Reading mutations at a nanobody interface with a DUF3048 protein

The target is a DUF3048 domain-containing protein from an unclassified Cellulomonas, possibly a single domain of it: MVGGTPAGAVNITMSGYSQPSWTWDGGSGTWLRSEGGTPAVVRSGARLAATNVVVLRVTLVDTGTRDPAGNPVPETVLTGSGEALVATGGKTVKGTWTKGAKPEVLKLTGTDGQPVSLAPGNTWVEMVPTNGSVTAG

The starting binder is a 118-residue nanobody: QVQLVESGGGLVQAGGSLRLSCVVSGSIFDNYVMGWYRQAPGKQRELVAAILSGGWTDYVDSVKGRFTISKDNAKKTVYLQMNSLKPEDTADYFCNLRSYYDPKNQVWGQGTQVTVSS

Backbone model:
């Protein structure tokens, strides 16, 4: 059956200097975001929180664009498919994402082939390059 | 066209181990999920373990810590290492290959029987 492995945290490495994490707060029923260990806050000072966190493993492509120092500035590919991890209700569900051409919407499918349900509330999407990492536990 | 052939089933005493193999013949598309399912007499077929083409794995709670799914891309083979077997693991075990894009685009093997005696 349903749906997910209990997890207290989702930890992400996008690059050597971008390491977001989400910690489950059972009291609020939300995931709280930190960046490199530093709590994230919104403008009011409250913790940045999400009911659902959706992690999409995405491909970056080099389009020839360079920053002023000459380094590549790759682009994210959001059409196609990839691995997904959905954090909701204090649990994580592994699966896949798919997105076709407009106007097709993003679909999330579990490892069992069934649609993945999100809880009512806000959803934060993390797009993680395939050379980054995602762990939960 | 893709075919799946399971092997490695048999009779084993409780506490024992078996390794199931699923060999894939034909061309495999890139973005796939492979899984092991089981069906005991009188019950519905259930997912046991899955491995995504990118390497992530997933397990039903009742086998976590006892079963390990893995793959060998060069041999086009998916394995299920089953340790600490229990009589309730007795079932026909089926290999499944499924597309990321369309869950109906899937292939089943014919199954291999696992019997765990007390």
């Amino acid at each position: 059956m349903v749906g997910g492995t209990p997890a207290g945290a989702v930890n992400i490495t996008m690059s050597g200097y971008s390491q977001p994490s989400w910690t489950w707060d059972g009291g609020s029923g939300t995931w709280l975001r930190s960046e490199g260990g530093t709590p994230a806050v919104v403008r009011s000072g409250a913790r940045l929180a999400a009911t659902n966190v959706v992690v999409l493993r995405v491909t970056l492509v080099d389009t020839g664009t360079r920053d002023p120092a000459g380094n590549p500035v790759p682009e994210t590919v959001l059409t196609g498919s990839g691995e997904a991890l959905v954090a909701t209700g204090g649990k994580t569900v592994k699966g896949t994402w798919t997105k076709g051409a407009k106007p097709e919407v993003l679909k999330l499918t579990g490892t069992d082939g069934q649609p993945v349900s999100l809880a009512p509330g806000n959803t934060w999407v993390e797009m993680v390059p395939t050379n980054g990492s995602v762990t939960a536990g | 066209q893709v075919q799946l052939v399971e092997s490695g089933g048999g009779l084993v005493q409780a506490g024992g181990s078996l390794r199931l193999s699923c060999v894939v013949s034909g061309s495999i598309f890139d973005n796939y999920v492979m899984g092991w399912y089981r069906q005991a007499p009188g019950k519905q077929r259930e997912l046991v373990a899955a491995i995504l083409s990118g390497g992530w794995t997933d397990y039903v709670d009742s086998v976590k810590g006892r079963f390990t799914i893995s793959k060998d891309n060069a041999k086009k083979t998916v394995y299920l290492q089953m340790n600490s077997l229990k009589p309730e693991d007795t079932a026909d075990y089926f290999c499944n290959l499924r597309s990321y894009y369309d869950p109906k685009n899937q292939v089943w093997g014919q199954g291999t029987q696992v019997t765990v005696s007390s």

The site covers target strands carrying Ser81 to Leu85 and Lys94 to Thr98, along with the loop at Thr111. The binder meets it mainly through CDR2 and CDR3. Residues are numbered sequentially along each chain, with no antibody numbering scheme. All structures and outcomes here are computed predictions, and none has been measured. Each candidate is compared with the working design, the best one up to that point.

1. The binder's Tyr101, in CDR3, packs against target Gly80, Ser81 and Thr98 and hydrogen-bonds to the Gly80 backbone. How would you characterise the effect of Tyr101Leu? Predicted binding is essentially unaltered, and the starting design stays. Leucine keeps the packing on Gly80 and Ser81 but loses the other contacts, while binder Gly54 gains a backbone hydrogen bond to target Glu83. The ring appears dispensable.

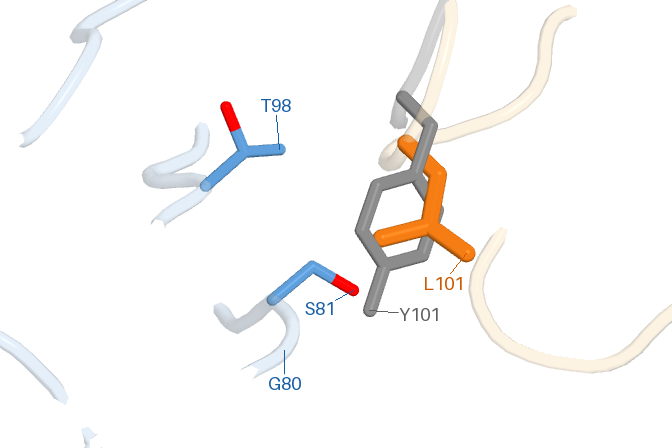
Tyr101Leu beside target Gly80, Ser81 and Thr98, with the old side chain gray, the new one orange and target residues blue. Throughout, dashed lines are the polar contacts of just the one model drawn; the text counts only contacts that most of the models share.

2. The binder's Leu52, in CDR2, rests against target Glu83. Imagine a candidate differing only by Leu52Asn: how would its affinity compare? It is predicted to be far lower, so the mutation is dropped. No reliable bound arrangement emerges. Asparagine is similar in size but polar and differently shaped, so leucine's particular nonpolar fit probably matters.

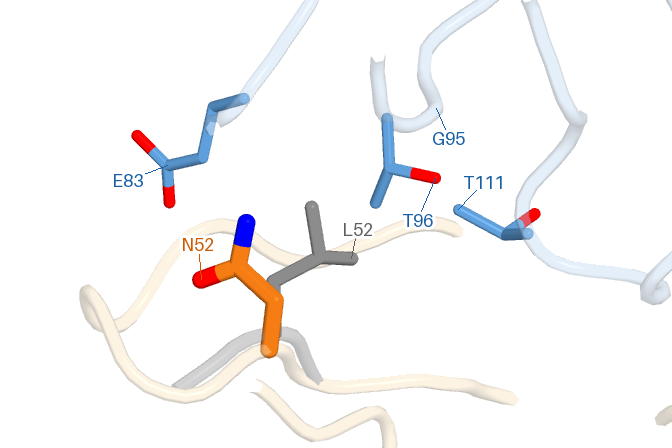
Leu52Asn laid onto the earlier design's pose, near target Glu83, Gly95, Thr96 and Thr111.

3. In CDR2, binder Asp58 both packs against and hydrogen-bonds to target Thr111. What's the verdict on Tyr replacing it, as Asp58Tyr? Strongly unfavourable: predicted binding is much weaker, and aspartate stays. The candidate cannot be placed on the target with confidence. A bulky ring probably cannot reproduce a short carboxylate's approach to the threonine.

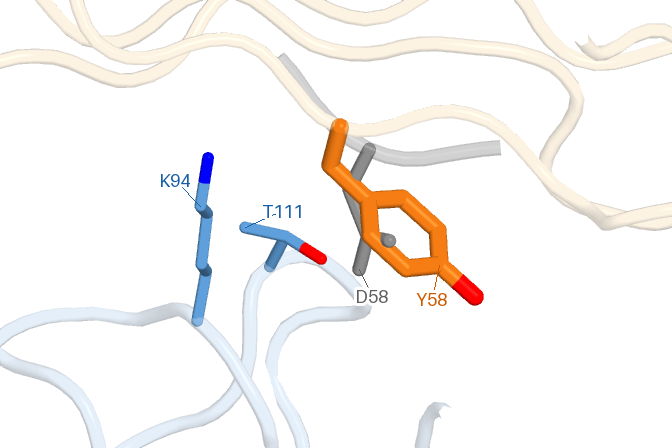
Asp58Tyr near target Lys94 and Thr111.

4. The binder's Tyr100, in CDR3, lies against target Ser81, Gly82 and Thr96. What does Tyr100Leu do to binding? Predicted binding suffers badly, and the mutation is discarded. The modelled placement becomes uncertain. Gly82 has no side chain, and a flat ring may cover that stretch of strand in a way branched leucine cannot.

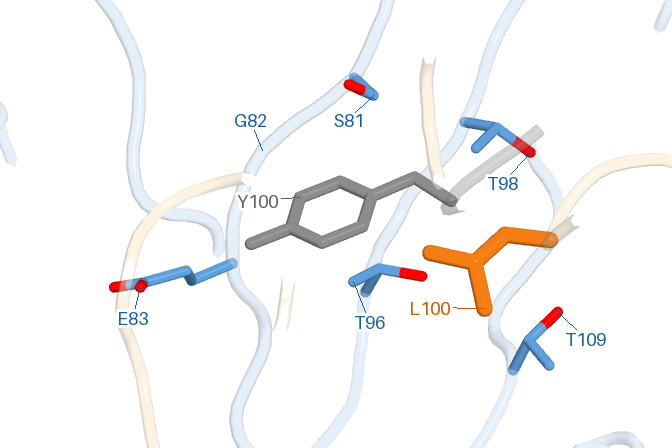
Tyr100Leu with target Ser81, Gly82, Glu83, Thr96, Thr98 and Thr109.

5. Suppose binder Asp58, with its packing and hydrogen bond to target Thr111, undergoes Asp58Leu. Where would affinity stand? Far below the working design's in the prediction, so nothing changes. No dependable complex appears. Leucine is close to aspartate in size but cannot hydrogen-bond through its side chain, suggesting that polarity matters as well as bulk.

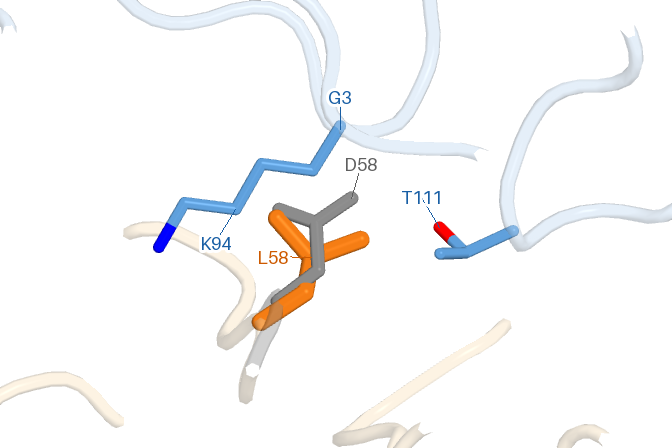
Asp58Leu near target Gly3, Lys94 and Thr111.

6. How should we judge Tyr100Gln, which replaces the binder's ring over target Ser81, Gly82 and Thr96? Unfavourable, with weaker predicted binding, so tyrosine stays. Glutamine packs on Thr96 and hydrogen-bonds to Ser81, but no longer covers Gly82. Binder Asn31 loses its bond to Ser81, and binder Arg98 its bond to the target's Gly110 backbone. The new polar contact apparently cannot repay these losses.

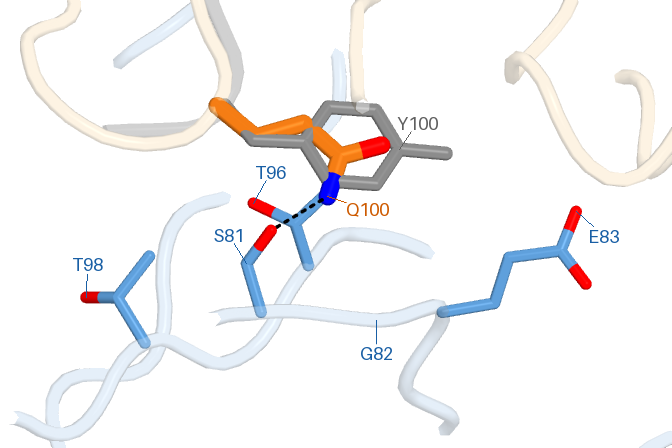
Tyr100Gln with target Ser81, Gly82, Glu83, Thr96 and Thr98.

7. Binder Tyr101 still touches target Gly80, Ser81 and Thr98. What is the effect of Tyr101Glu? Predicted binding improves, and this candidate becomes the working design. Glutamate gives up Gly80, packs on Ser81 and Thr98 and hydrogen-bonds to Ser81. Binder Asn31 adds a bond to the Ser81 backbone. A flexible polar side chain may suit this hydroxyl-bearing patch, though no single bond can be credited.

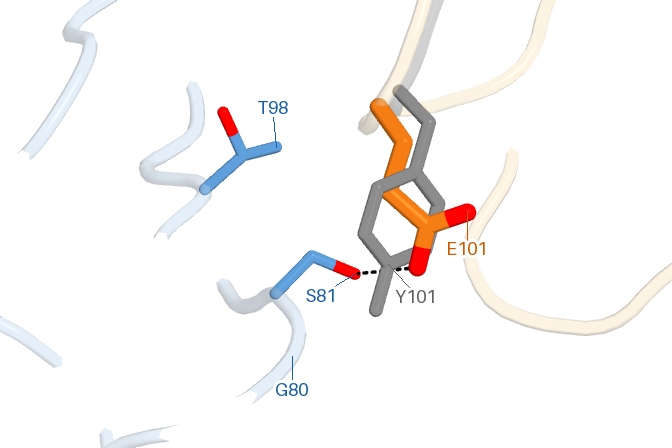
Tyr101Glu beside target Gly80, Ser81 and Thr98.

8. The binder's Gly54, in CDR2, only grazes target Glu83. How would a version with Gly54Ala compare? Its predicted affinity is higher, and the mutation is carried forward. The new methyl group packs on Glu83, and binder Tyr100 now packs on and hydrogen-bonds to that residue too. Binder Gly55 and Trp56 lose backbone bonds to it. A snugger fit around Glu83 probably outweighs that cost, and alanine may also stiffen the loop.

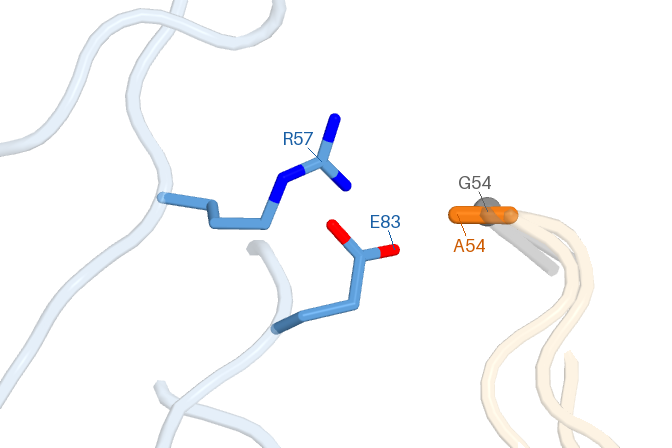
Gly54Ala near target Arg57 and Glu83.

9. In CDR3, binder Arg98 hydrogen-bonds to the backbone of target Gly110 and Thr111. What's the verdict on Arg98Asn? Very unfavourable for predicted binding, so arginine is retained. The model finds no convincing placement. Asparagine can donate hydrogen bonds, but is probably too short to reach the carbonyls that arginine's long, positively charged side chain engages.

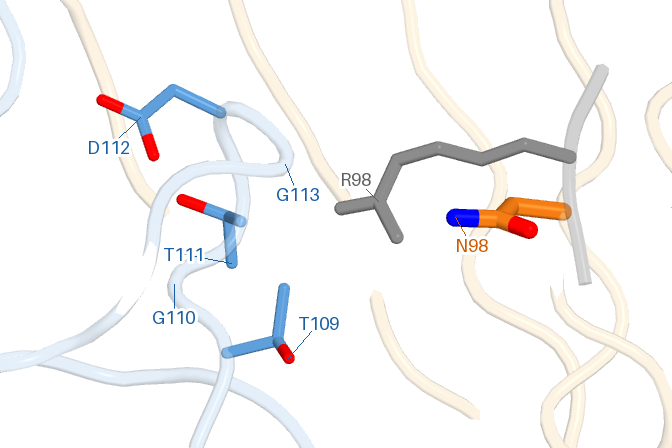
Arg98Asn beside the target stretch from Thr109 to Gly113.

10. The binder's Tyr59, in CDR2, has no consistent contact with the target. How would you describe the effect of Tyr59Trp? Modelled binding improves, and the mutation joins the working design. Tryptophan packs on target Met1, and its backbone hydrogen-bonds to that of Val2. Binder Asp58 gains bonds to both backbones and packs on Val2. Meanwhile, binder Leu47 and Ala50 leave target Thr111, and binder Lys64 releases target Thr5. The larger ring seems to recruit the target's N-terminus, although this chain end might differ in a longer protein.

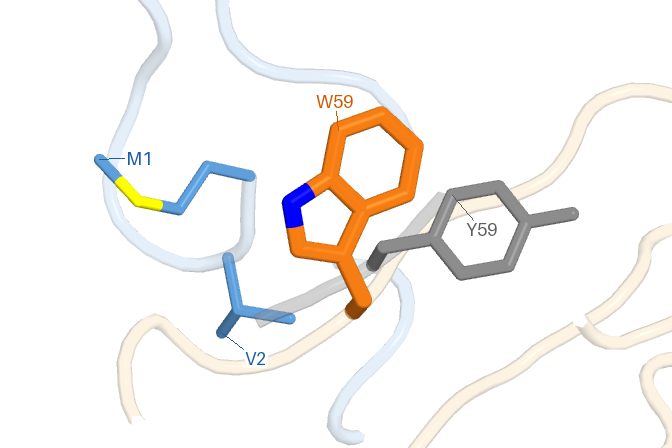
Tyr59Trp with target Met1 and Val2.

11. Binder Asp58 now packs against and hydrogen-bonds to target Met1, Val2 and Thr111. Picture Asp58Tyr in this setting: how would affinity compare? It is predicted to be far lower, and the working design stands. Once more the candidate has no trustworthy position on the target. Aspartate links the N-terminus to Thr111, and a ring is probably too large for that role.

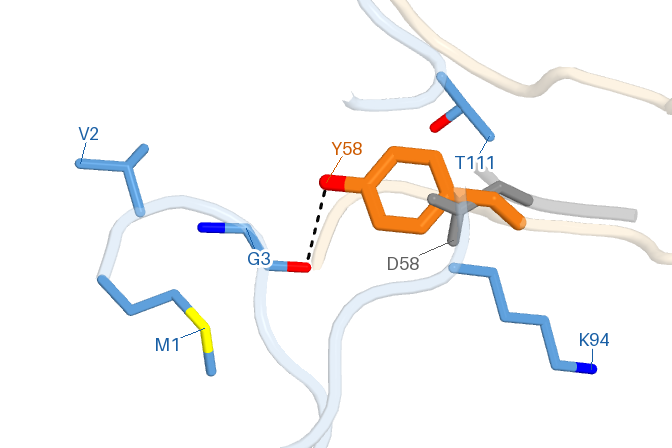
Asp58Tyr among target Met1, Val2, Gly3, Lys94 and Thr111.

12. Binder Tyr100 now covers target Ser81, Gly82, Glu83 and Thr96 and hydrogen-bonds to Glu83. What should we make of Tyr100Arg? Predicted binding is much weaker, so it is set aside. No well-defined complex results. Arginine could in principle pair with Glu83, but an opposite charge seems a poor substitute for the ring's packing.

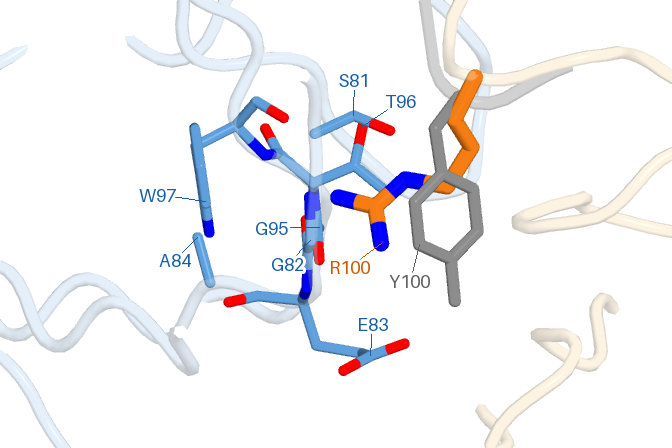
Tyr100Arg laid onto the earlier design's pose, with target Ser81 to Ala84 and Gly95 to Trp97.

13. With binder Tyr100 on those same target residues, how does Tyr100Asp affect binding? Computed binding suffers greatly, and tyrosine remains. Aspartate packs only on Thr96. Binder Glu101 loses its bond to target Ser81 and its packing on Thr98, and binder Trp56 leaves target Val134, although binder Ala50 regains target Thr111. The short side chain likely leaves the strand uncovered, and its charge may repel Glu83.

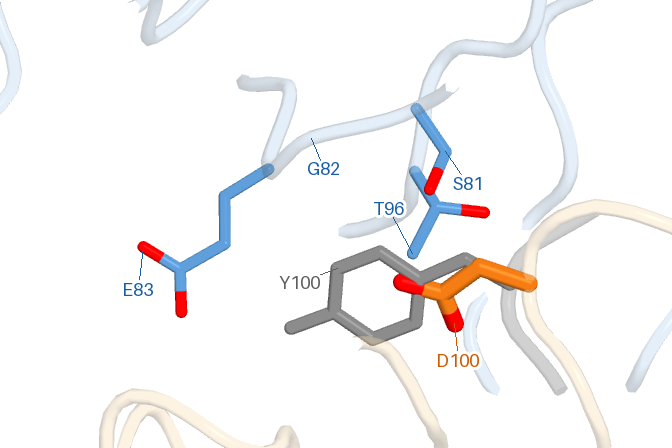
Tyr100Asp with target Ser81, Gly82, Glu83 and Thr96.

14. Binder Glu101 hydrogen-bonds to target Ser81 and packs on Ser81 and Thr98. If a candidate differs only by Glu101Gln, how does its affinity compare? Predicted affinity is roughly unchanged, and glutamate is kept. Glutamine merely brushes Gly80, Ser81 and Thr98, so the contacts do not explain the tie. Neither the charge nor the Ser81 bond seems essential.

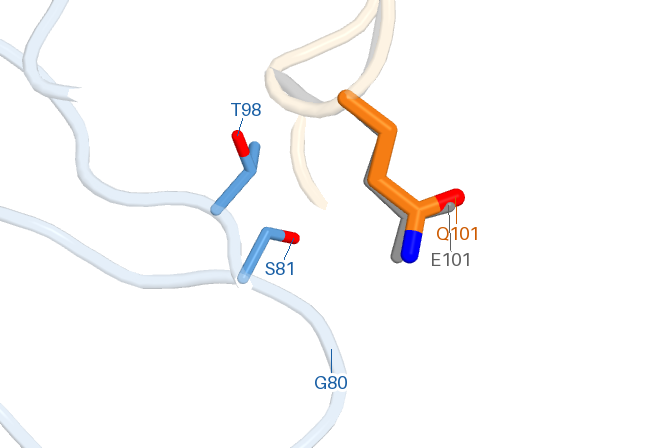
Glu101Gln beside target Gly80, Ser81 and Thr98.

15. Binder Leu52 continues to pack on target Glu83. What's the verdict on Leu52Ile? Sharply unfavourable, with much weaker predicted binding, so leucine stays. The bound arrangement becomes unreliable. Isoleucine is equally large and nonpolar but branches nearer the backbone, which suggests that this position demands a precise shape.

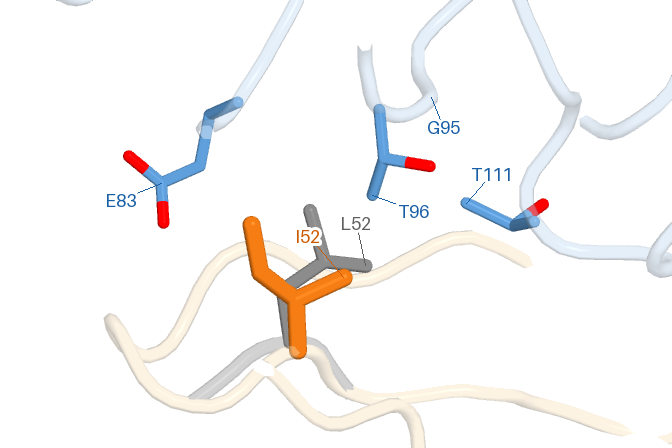
Leu52Ile laid onto the earlier design's pose, near target Glu83, Gly95, Thr96 and Thr111.

16. In CDR2, binder Trp56 packs against target Arg57, Glu83, Ala84, Leu85, Lys94 and Val134. How would you characterise Trp56Tyr? Predicted binding deteriorates severely, and the candidate is dropped. It has no credible docked position. Tyrosine's single ring probably cannot span a patch formed by nonpolar residues and the carbon chains of long charged ones.

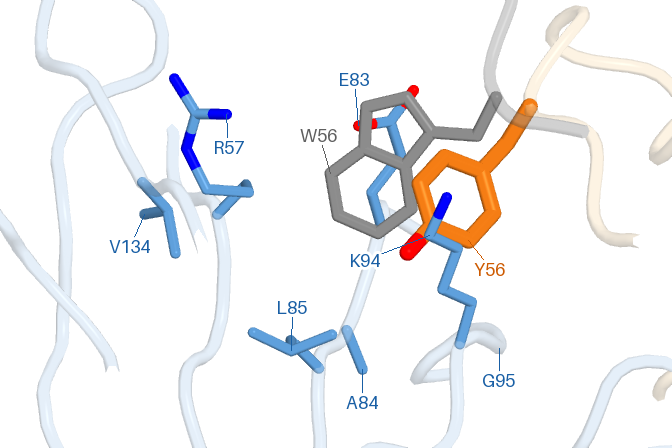
Trp56Tyr among target Arg57, Glu83, Ala84, Leu85, Lys94, Gly95 and Val134.

17. The binder's Pro103, in CDR3, makes only glancing contact with target Thr109 and Gly113. Imagine Pro103Asp: would affinity differ? It is predicted to be comparable, so the working design stands. Aspartate makes no lasting target contact. The position seems peripheral enough to tolerate both a charge and the loss of proline's rigidity.

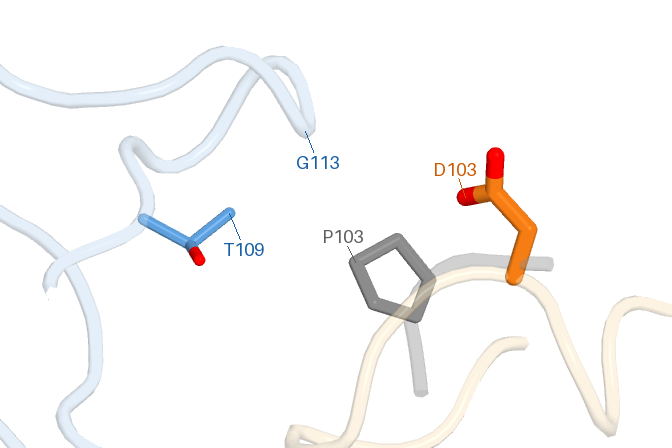
Pro103Asp near target Thr109 and Gly113.

18. The binder's Ser53, in CDR2, has no persistent target contact. How should we judge Ser53Gly? Unfavourable, with weaker predicted binding, so serine stays. Glycine gains a backbone bond to target Glu83, binder Val33 and Leu47 pack on target Thr111, and Leu47 also meets target Val2. However, binder Val60 leaves Val2, and binder Arg98 loses its bonds to target Gly110 and Thr111. A more flexible loop may shift the binder at the expense of that anchor.

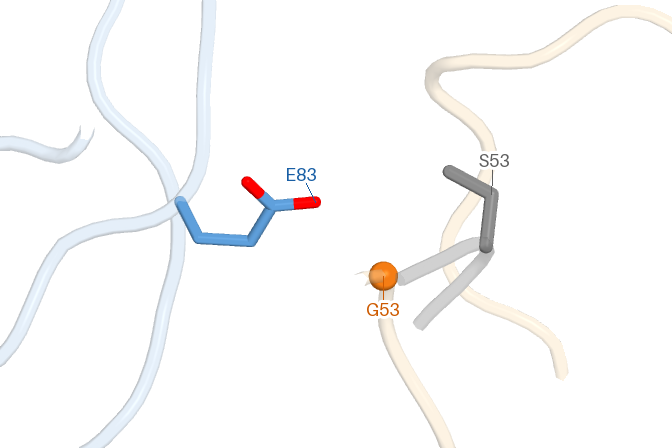
Ser53Gly beside target Glu83.

The best design overall is candidate 10, combining Tyr101Glu, Gly54Ala and Tyr59Trp. Its modelled interface is confident, and it is predicted to bind far better than the start: QVQLVESGGGLVQAGGSLRLSCVVSGSIFDNYVMGWYRQAPGKQRELVAAILSAGWTDWVDSVKGRFTISKDNAKKTVYLQMNSLKPEDTADYFCNLRSYEDPKNQVWGQGTQVTVSS

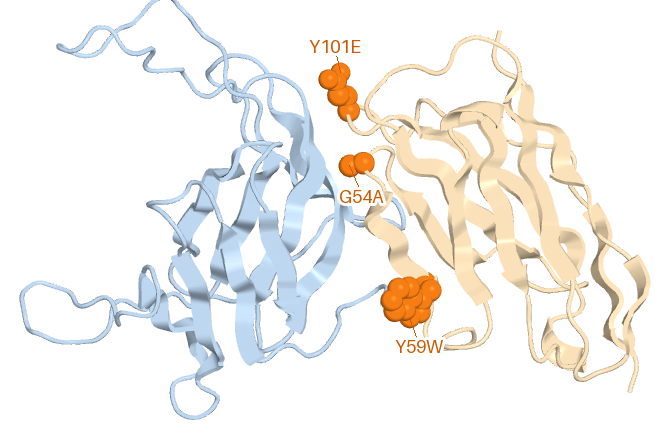
The final complex, with the target pale blue, the binder pale orange and side chains that differ from the start as orange spheres.

For this target, the predictions favor two broad aromatic contacts: binder Trp56 on the patch around target Leu85, and binder Tyr100 across Ser81 to Glu83 and Thr96. Target Glu83 is best flanked by leucine at binder position 52 and alanine at 54. The target's Gly110 and Thr111 call for the long hydrogen-bond donor Arg98, while the binder's compact Asp58 links Thr111 to the target's N-terminus, where binder Trp59 adds packing. Binder position 101 is more forgiving and does best with glutamate or glutamine, and 103 accepts proline or aspartate.

The predictions argue against shrinking the ring at binder position 56, removing it at 100, shortening Arg98, placing bulky or nonpolar side chains at 58, or putting glycine at 53. At 52, even leucine's close relative isoleucine is disfavored.